# Designing a Minibinder for an HXTX Phosphoesterase

## The target and its site

The target is Phosphoesterase HXTX from Actinomycetes, shown here as a sequence that may be one domain of the full protein. Enzymes of this family are named for a repeated histidine-x-threonine-x motif.

Target sequence: MSALIVAAAFGAAAQASLDRLREQWFPPERNQLAAHLTLFHALPADALEEVTAALTRVCEQPAPAAEVTGVRSLGRGAALVVASPGLERVRGQLAAGFAGRLTRQDAHGFRPHVTVQNFVAPEVARATVARLSEGFVPWPLELTGLTVHRYLGGPWEPLAHVGFAARAD

In this chain the motifs fall at H36/T38 and H113/T115, and both lie within the site studied here. Around them the surface is mixed. Helical residues R22, E23, E29 and R30 supply charge of both signs. F26, L33, L152, P155 and W156 offer greasy or aromatic surface, and the loop at G153 and G154 exposes backbone that a binder can hydrogen-bond to.

The binder is a 67-residue minibinder with three helices and a loop at its start that runs along the target.

Starting binder sequence: QLQKTKAPLPLQVEFFKRLREKYDVSDEAMFDYPMAEDLPAEESDTGLSPALQDALDRDIAAFVRAN

Modelled complex:
Amino acid sequence: MSALIVAAAFGAAAQASLDRLREQWFPPERNQLAAHLTLFHALPADALEEVTAALTRVCEQPAPAAEVTGVRSLGRGAALVVASPGLERVRGQLAAGFAGRLTRQDAHGFRPHVTVQNFVAPEVARATVARLSEGFVPWPLELTGLTVHRYLGGPWEPLAHVGFAARAD
Amino acid sequence: QLQKTKAPLPLQVEFFKRLREKYDVSDEAMFDYPMAEDLPAEESDTGLSPALQDALDRDIAAFVRAN
């Protein structure tokens, strides 16, 4: 079954840095995706026009500020914790437009994060979190837009990219 | 672009479909959607056996090398 995925797009330097973390910590045979920050995992497969229009509306503002503030365990993996009140507001506006059509996962809540490791034993994940947390200093995460992909049971087919508005000088 | 392999999408879709069928493995267990705390508790630990992980890793590595 296919579904639509909505994710945040990063600036090029941020993308490169996050991808390097995945190369370091993610099992190489499983590391099939670039680093990403998912807003919705499974919107209705037939809703592309509606989703794209909704993204266009919420992106009529400058990119929200975002910051990597820590590392947490996913049980069998590790993720960077992302703080962005503006992105949470954007996600909330989108979620309201799809009320009653969200999966349990997408309806439960939104905790923005970037996975850097998965598919490892729990003790490996705990060691990764400890290692990445040593001397941790929060750092800015540049967001540039929102994307739509089709989940195809492994690969993600890119369908749309909507940029946030330029900042006024 | 999130997908790292350069293989055409139809080839990737067919490969992963056959891989899941061959080993009777779910989409979530194979790919890096985080084990979201939102998943039902009975699905929160879908860890694969070491032997199954080795087999999946070998087949995926061969596909990536060929493409």

Every structure below was modelled, and each change in binding was predicted rather than measured. Each variant carried one substitution and was compared with the current lead, meaning the best design up to that point. The starting design was the first lead.

## D57A

D57 sat in the binder's helix 3, facing two target residues of opposite charge. It formed a salt bridge with R30 but also lay close to E29, which is negative like itself. The substitution replaced it with a small, uncharged alanine.

The predicted interaction between the target and the D57A variant benefited, and this variant became the current lead. A57 kept only packing against R30. Relief from the repulsion at E29 may have outweighed the lost salt bridge. The whole pose also shifted, however, with binder D27 moving from the target's Y151 to M1, so the gain cannot be pinned on position 57 contacts alone.

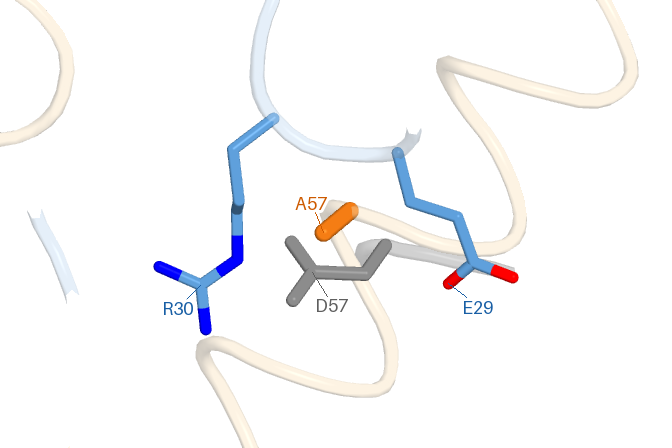
Close-up of D57A near target residues E29 and R30, with the old side chain in gray, the new one in orange and the target's residues in blue. Only one of the repeated predictions is pictured each time, with dashes for its possible hydrogen bonds; a bond that most other predictions lack is treated as absent in the text.

## F16Y

F16, in helix 1 of the binder, packed against G154 and P155 in a target loop. Tyrosine keeps the aromatic ring and adds a hydroxyl group, making the side chain more polar at its tip.

Predicted consequence of F16Y: strengthened binding, and the variant became the current lead. Y16 packed on the same two residues and gained no hydrogen bond of its own. Other contacts were reshuffled: binder residues P34 and M35 now reached Y151, while R20 let go of G153. The contacts at position 16 do not explain the improvement.

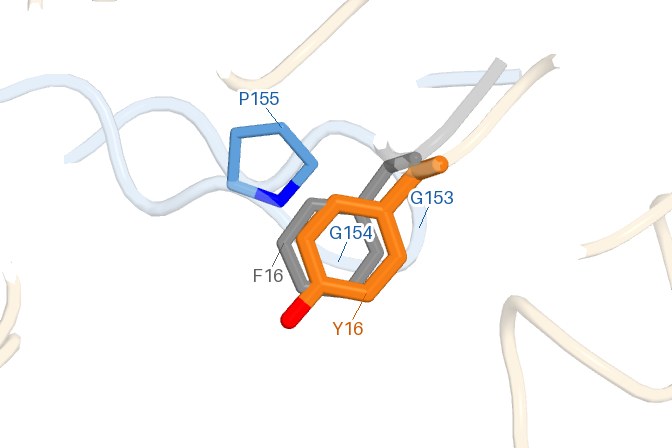
Close-up of F16Y near target residues G153, G154 and P155.

## Y16Q

The next substitution returned to the same position. Y16 was packing on G154 and P155, and glutamine would replace its aromatic ring with a flexible, polar chain.

For the Y16Q variant, predicted affinity for the target fell far below that of the current lead, so F16Y stayed in place. Q16 still touched G154 and P155, but binder L9 lost its packing on P155. The likely reason is the missing ring, since both aromatic residues tried here were predicted to do better than glutamine.

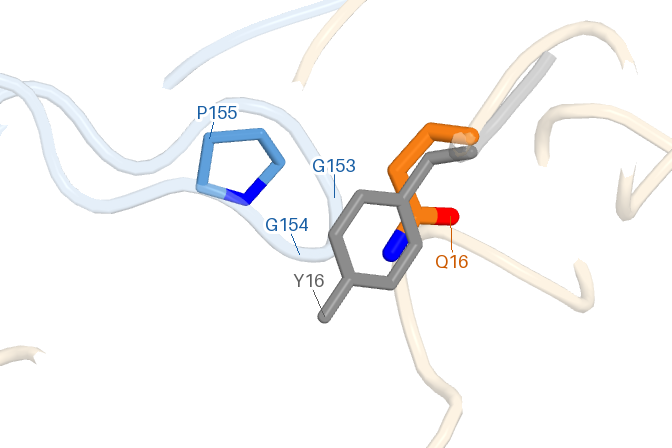
Close-up of Y16Q near target residues G153, G154 and P155.

## K4F

K4 lay in the binder's opening loop and did several jobs at once. Its side chain formed a salt bridge with E23 and hydrogen bonds with N31, and it packed along N31, Q32 and L33. Its backbone paired with that of Q32. Phenylalanine offered a large hydrophobic ring in exchange for the charge.

The predicted interaction between the target and the K4F variant suffered, and the current lead was kept. F4 held the backbone pairing with Q32 and packed on Q32, L33 and A34, but the salt bridge and the N31 hydrogen bonds were gone. The added greasy contact probably did not repay the loss of a positive charge beside E23.

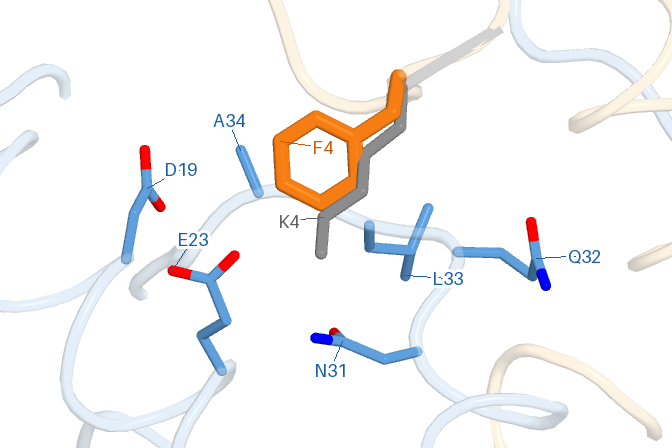
Close-up of K4F near target residues D19, E23, N31, Q32, L33 and A34.

## L9E

L9, in helix 1, packed on L152, P155 and E157 of the target. Glutamate would put a negative charge into this largely hydrophobic contact.

Predicted consequence of L9E: much weakened binding, and the current lead did not change. E9 still touched L152 and E157 but no longer P155, and its charge now sat close to the like charge of E157. Repulsion there, together with the loss of a hydrophobic side chain, is the probable cause.

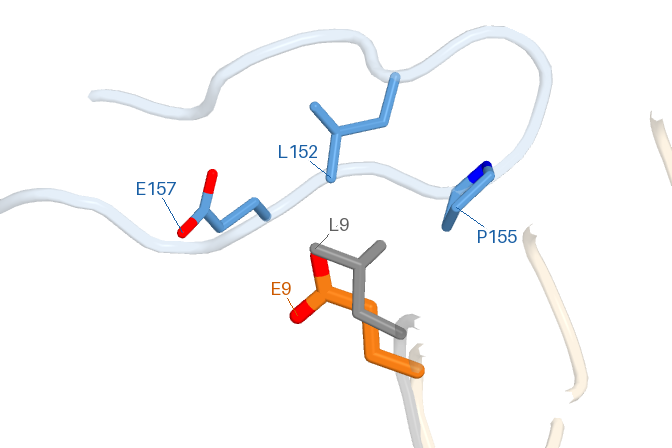
Close-up of L9E near target residues L152, P155 and E157.

## P34Q

P34 sat in helix 2 and made a single contact, packing on Y151. Glutamine is longer, and its polar end can form hydrogen bonds, which the proline side chain cannot.

For the P34Q variant, predicted affinity for the target rose far above that of the current lead, and it took over as lead. Q34 hydrogen-bonded to Y151 and to the backbone of G154, and it packed on G154 and W156. These new polar contacts are a reasonable explanation. Some changes came elsewhere too: R20 regained its hydrogen bond to the backbone of G153, while K4 lost its bond to the N31 side chain.

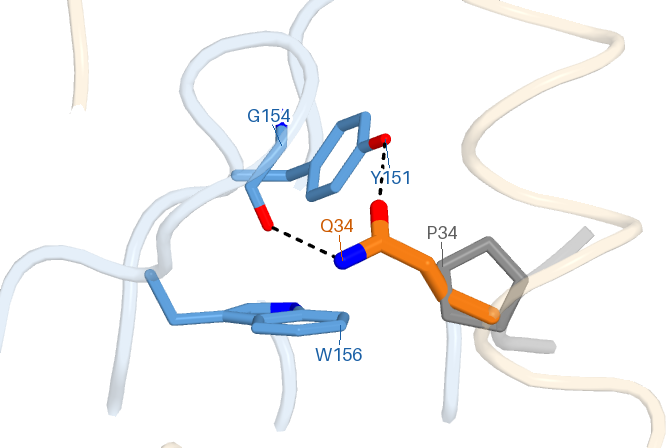
Close-up of P34Q near target residues Y151, G154 and W156.

## E37D

E37, also in helix 2, formed a salt bridge with R22 and packed on F26, L33 and F119. Its backbone hydrogen-bonded to T115 and N118. Aspartate carries the same charge on a shorter side chain.

The predicted interaction between the target and the E37D variant was about unaffected, so the current lead stayed. D37 kept the salt bridge with R22, the packing on F26 and L33 and the bond to N118, but lost F119 and T115. Retaining the negative charge probably offset the shorter reach.

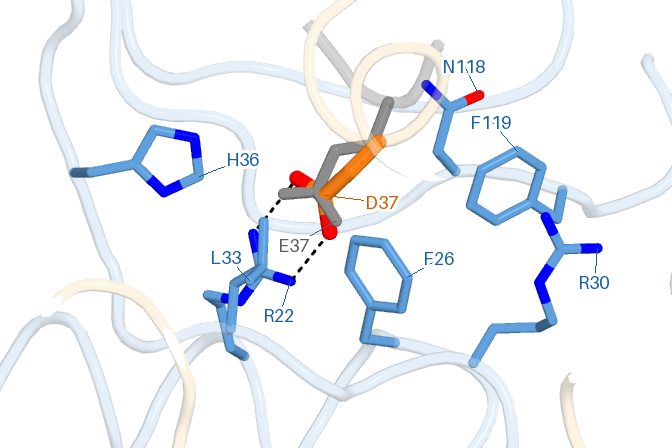
Close-up of E37D near target residues R22, F26, R30, L33, H36, N118 and F119.

## E43K

E43 sat in a binder loop at the edge of the interface, with only marginal contact to H108. Lysine reversed its charge.

Predicted consequence of E43K: weakened binding, and the current lead was retained. K43 had the same slight contact with H108, so nothing at this position accounts for the result. Elsewhere, Q34 lost its hydrogen bond to Y151, which may have contributed.

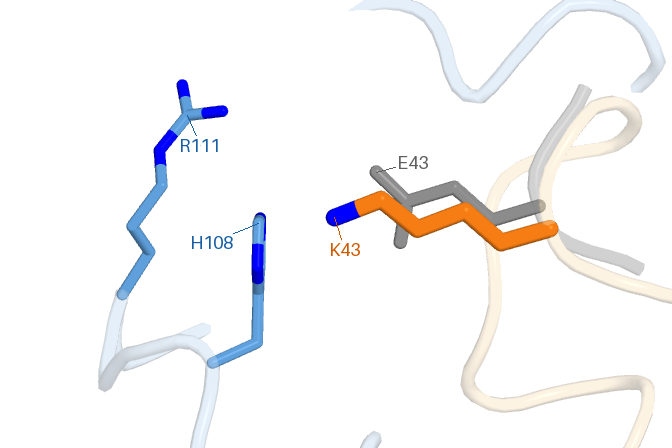
Close-up of E43K near target residues H108 and R111.

## Q34N

Q34 was now hydrogen-bonding to Y151 and to the backbone of G154 while packing on G154 and W156. Asparagine has the same polar group on a chain one carbon shorter.

For the Q34N variant, predicted affinity for the target fell below that of the current lead, which was kept. N34 held on to Y151 and W156 but lost both contacts with G154. The shorter side chain probably could not serve both partners.

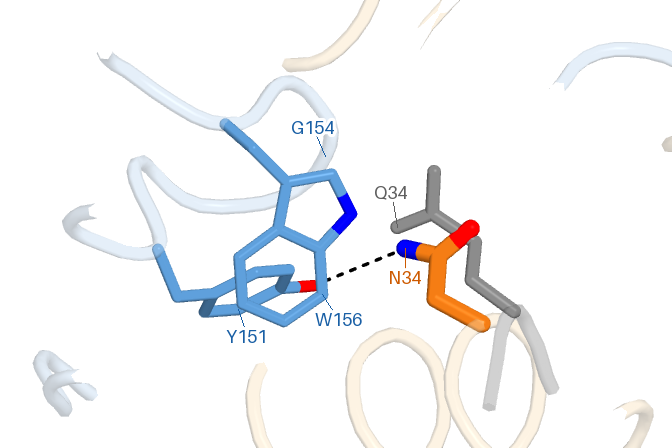
Close-up of Q34N near target residues Y151, G154 and W156.

## L2Y

L2, near the start of the binder, paired with A34 backbone to backbone and made another backbone hydrogen bond to H149. Its side chain packed on H36, H149 and W156. Tyrosine is larger and aromatic, with a hydroxyl group.

The predicted interaction between the target and the L2Y variant was about unaffected, and the current lead held. Y2 kept the A34 pairing, extended its packing to I5 and L33, and hydrogen-bonded to T38. In return the bond to H149 disappeared, as did binder D38's bond to T38. Gains and losses seem roughly to have cancelled.

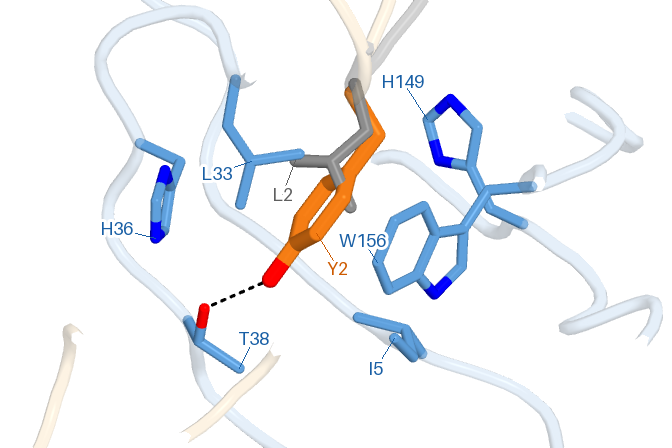
Close-up of L2Y near target residues I5, L33, H36, T38, H149 and W156.

## E37Q

Position 37 came up again. E37 still offered its salt bridge to R22, its packing on F26, L33 and F119, and its backbone bonds to T115 and N118. Glutamine matches glutamate in size but has no charge.

Predicted consequence of E37Q: weakened binding, with the current lead unchanged. Q37 replaced the salt bridge with a hydrogen bond to R22 and kept all three packing contacts, though not the bond to T115. The lost charge is the likely reason, since the shorter but still charged aspartate was predicted to roughly hold its level.

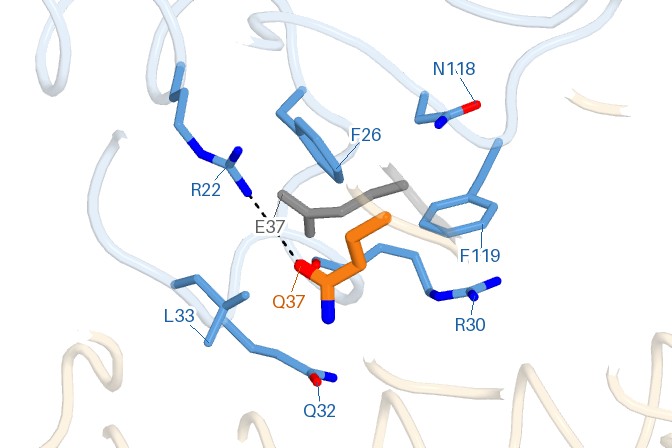
Close-up of E37Q near target residues R22, F26, R30, Q32, L33, N118 and F119.

## Y33D

Y33, in helix 2, hydrogen-bonded to R30 and packed against it. Aspartate is smaller and negatively charged, so on paper it could pair with that arginine.

For the Y33D variant, predicted affinity for the target fell below that of the current lead, which was kept. D33 made only fleeting contact with R30 and F119, and no salt bridge formed. Neighboring Q34 also lost its bond to Y151 and its packing on W156. Losing the bulk of the tyrosine probably cost more than the new charge returned.

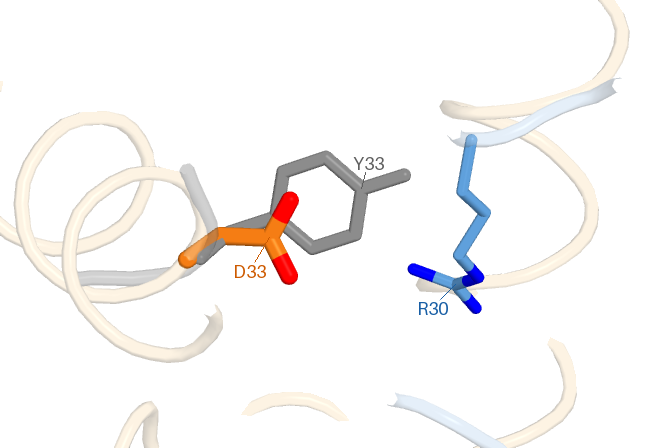
Close-up of Y33D near target residue R30.

## L39A

L39, in the loop after helix 2, packed on Q105, and its backbone hydrogen-bonded to N118. Alanine cuts the side chain back to a single carbon.

The predicted interaction between the target and the L39A variant suffered, and the current lead stayed. A39 was left with only slight contact to Q105 and N118. The smaller side chain probably filled too little space.

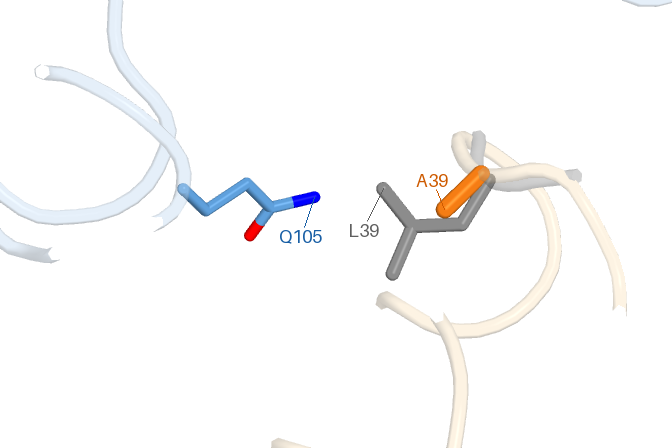
Close-up of L39A near target residue Q105.

## A57V

A57 was packing on E29 and R30, the pair that D57 had faced earlier. Valine is uncharged too, but bulkier.

Predicted consequence of A57V: weakened binding, so A57 remained in the current lead. V57 packed on the same two residues, so its own contacts do not explain the drop. Farther away, L2 lost its backbone bond to H149 and K4 its bond to the backbone of N31. The extra bulk may have disturbed the fit.

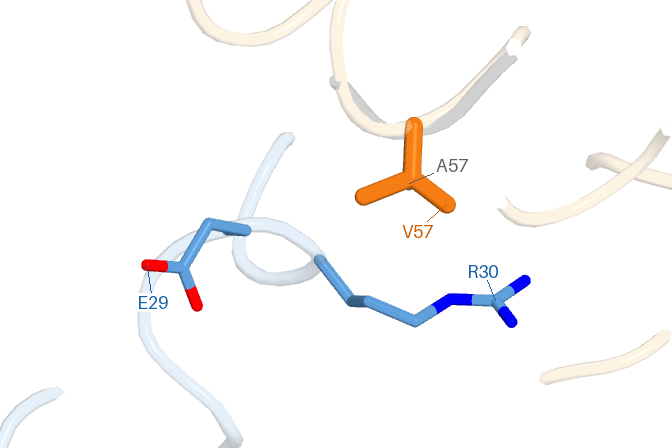
Close-up of A57V near target residues E29 and R30.

## P40I

P40, in the same loop as L39, packed on L74. Isoleucine is likewise hydrophobic, but without proline's ring.

For the P40I variant, predicted affinity for the target fell below that of the current lead, which did not change. I40 still packed on L74, and elsewhere F31 merely exchanged H41 for W156. The contacts do not account for the result.

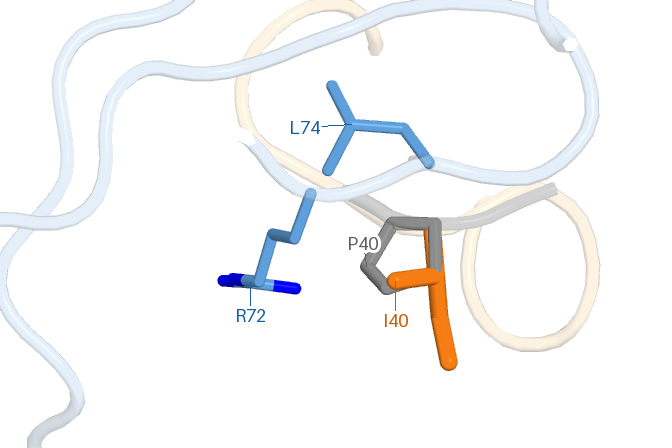
Close-up of P40I near target residues R72 and L74.

## Q3M

Q3, in the opening loop, packed on P155 and W156, and its side chain hydrogen-bonded to the backbone of W156. Methionine is similar in length but nonpolar.

The predicted interaction between the target and the Q3M variant suffered, and the current lead was kept. M3 packed on L33 as well as P155 and W156, but the hydrogen bond to W156 was lost, and so was L2's bond to H149. The missing polar group is the likely reason.

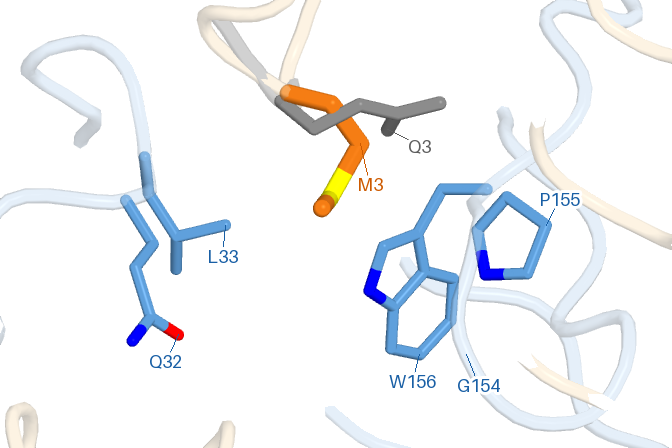
Close-up of Q3M near target residues Q32, L33, G154, P155 and W156.

## The best design

The best design overall carried D57A/F16Y/P34Q, and its predicted binding was far better than that of the starting design.

Best binder sequence: QLQKTKAPLPLQVEFYKRLREKYDVSDEAMFDYQMAEDLPAEESDTGLSPALQDALARDIAAFVRAN

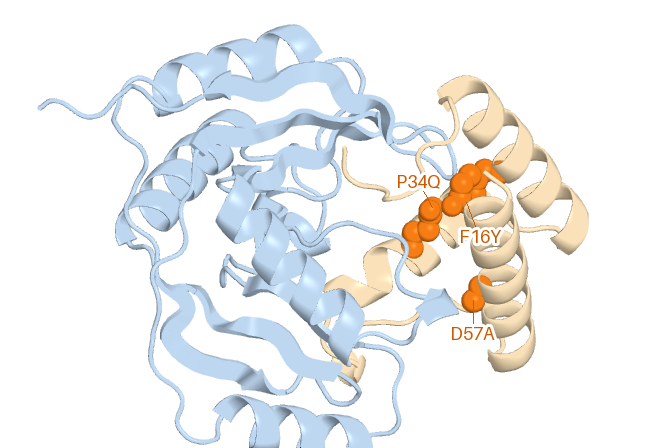
The whole final complex, with the target in pale blue, the binder in pale orange and the side chains that differ from the start as orange spheres.

## What this target wants from a binder

The predictions favor a binder that matches the site's mixed character. In the opening loop, position 4 favors a positive charge to meet E23, and position 3 a polar side chain that can bond to the backbone of W156. Position 2 tolerated either leucine or tyrosine.

On helix 1, the surface around L152 and P155 favors a hydrophobic residue at position 9 and an aromatic one at 16, with tyrosine ahead of phenylalanine for reasons the contacts leave open. A negative charge at position 9, near E157, is best avoided.

Helix 2 carries much of the polar recognition. Position 34 favors glutamine, long enough to reach both Y151 and G154. Position 37 favors a negative charge for R22, and position 33 favors tyrosine against R30. Just beyond, position 39 favors leucine over alanine, and proline at 40 was preferred to isoleucine without a clear cause.

On helix 3, position 57 favors something small and uncharged beside E29 and R30, although the pose shift in D57A leaves the reason uncertain. Reversing the charge at position 43 is also disfavored, again without an explanation in the contacts.

The broader lesson is that extra greasy contact did not make up for a lost polar partner at positions 3 and 4. On this surface, the predictions favor keeping well-matched charges and hydrogen bonds first, then filling the space around them.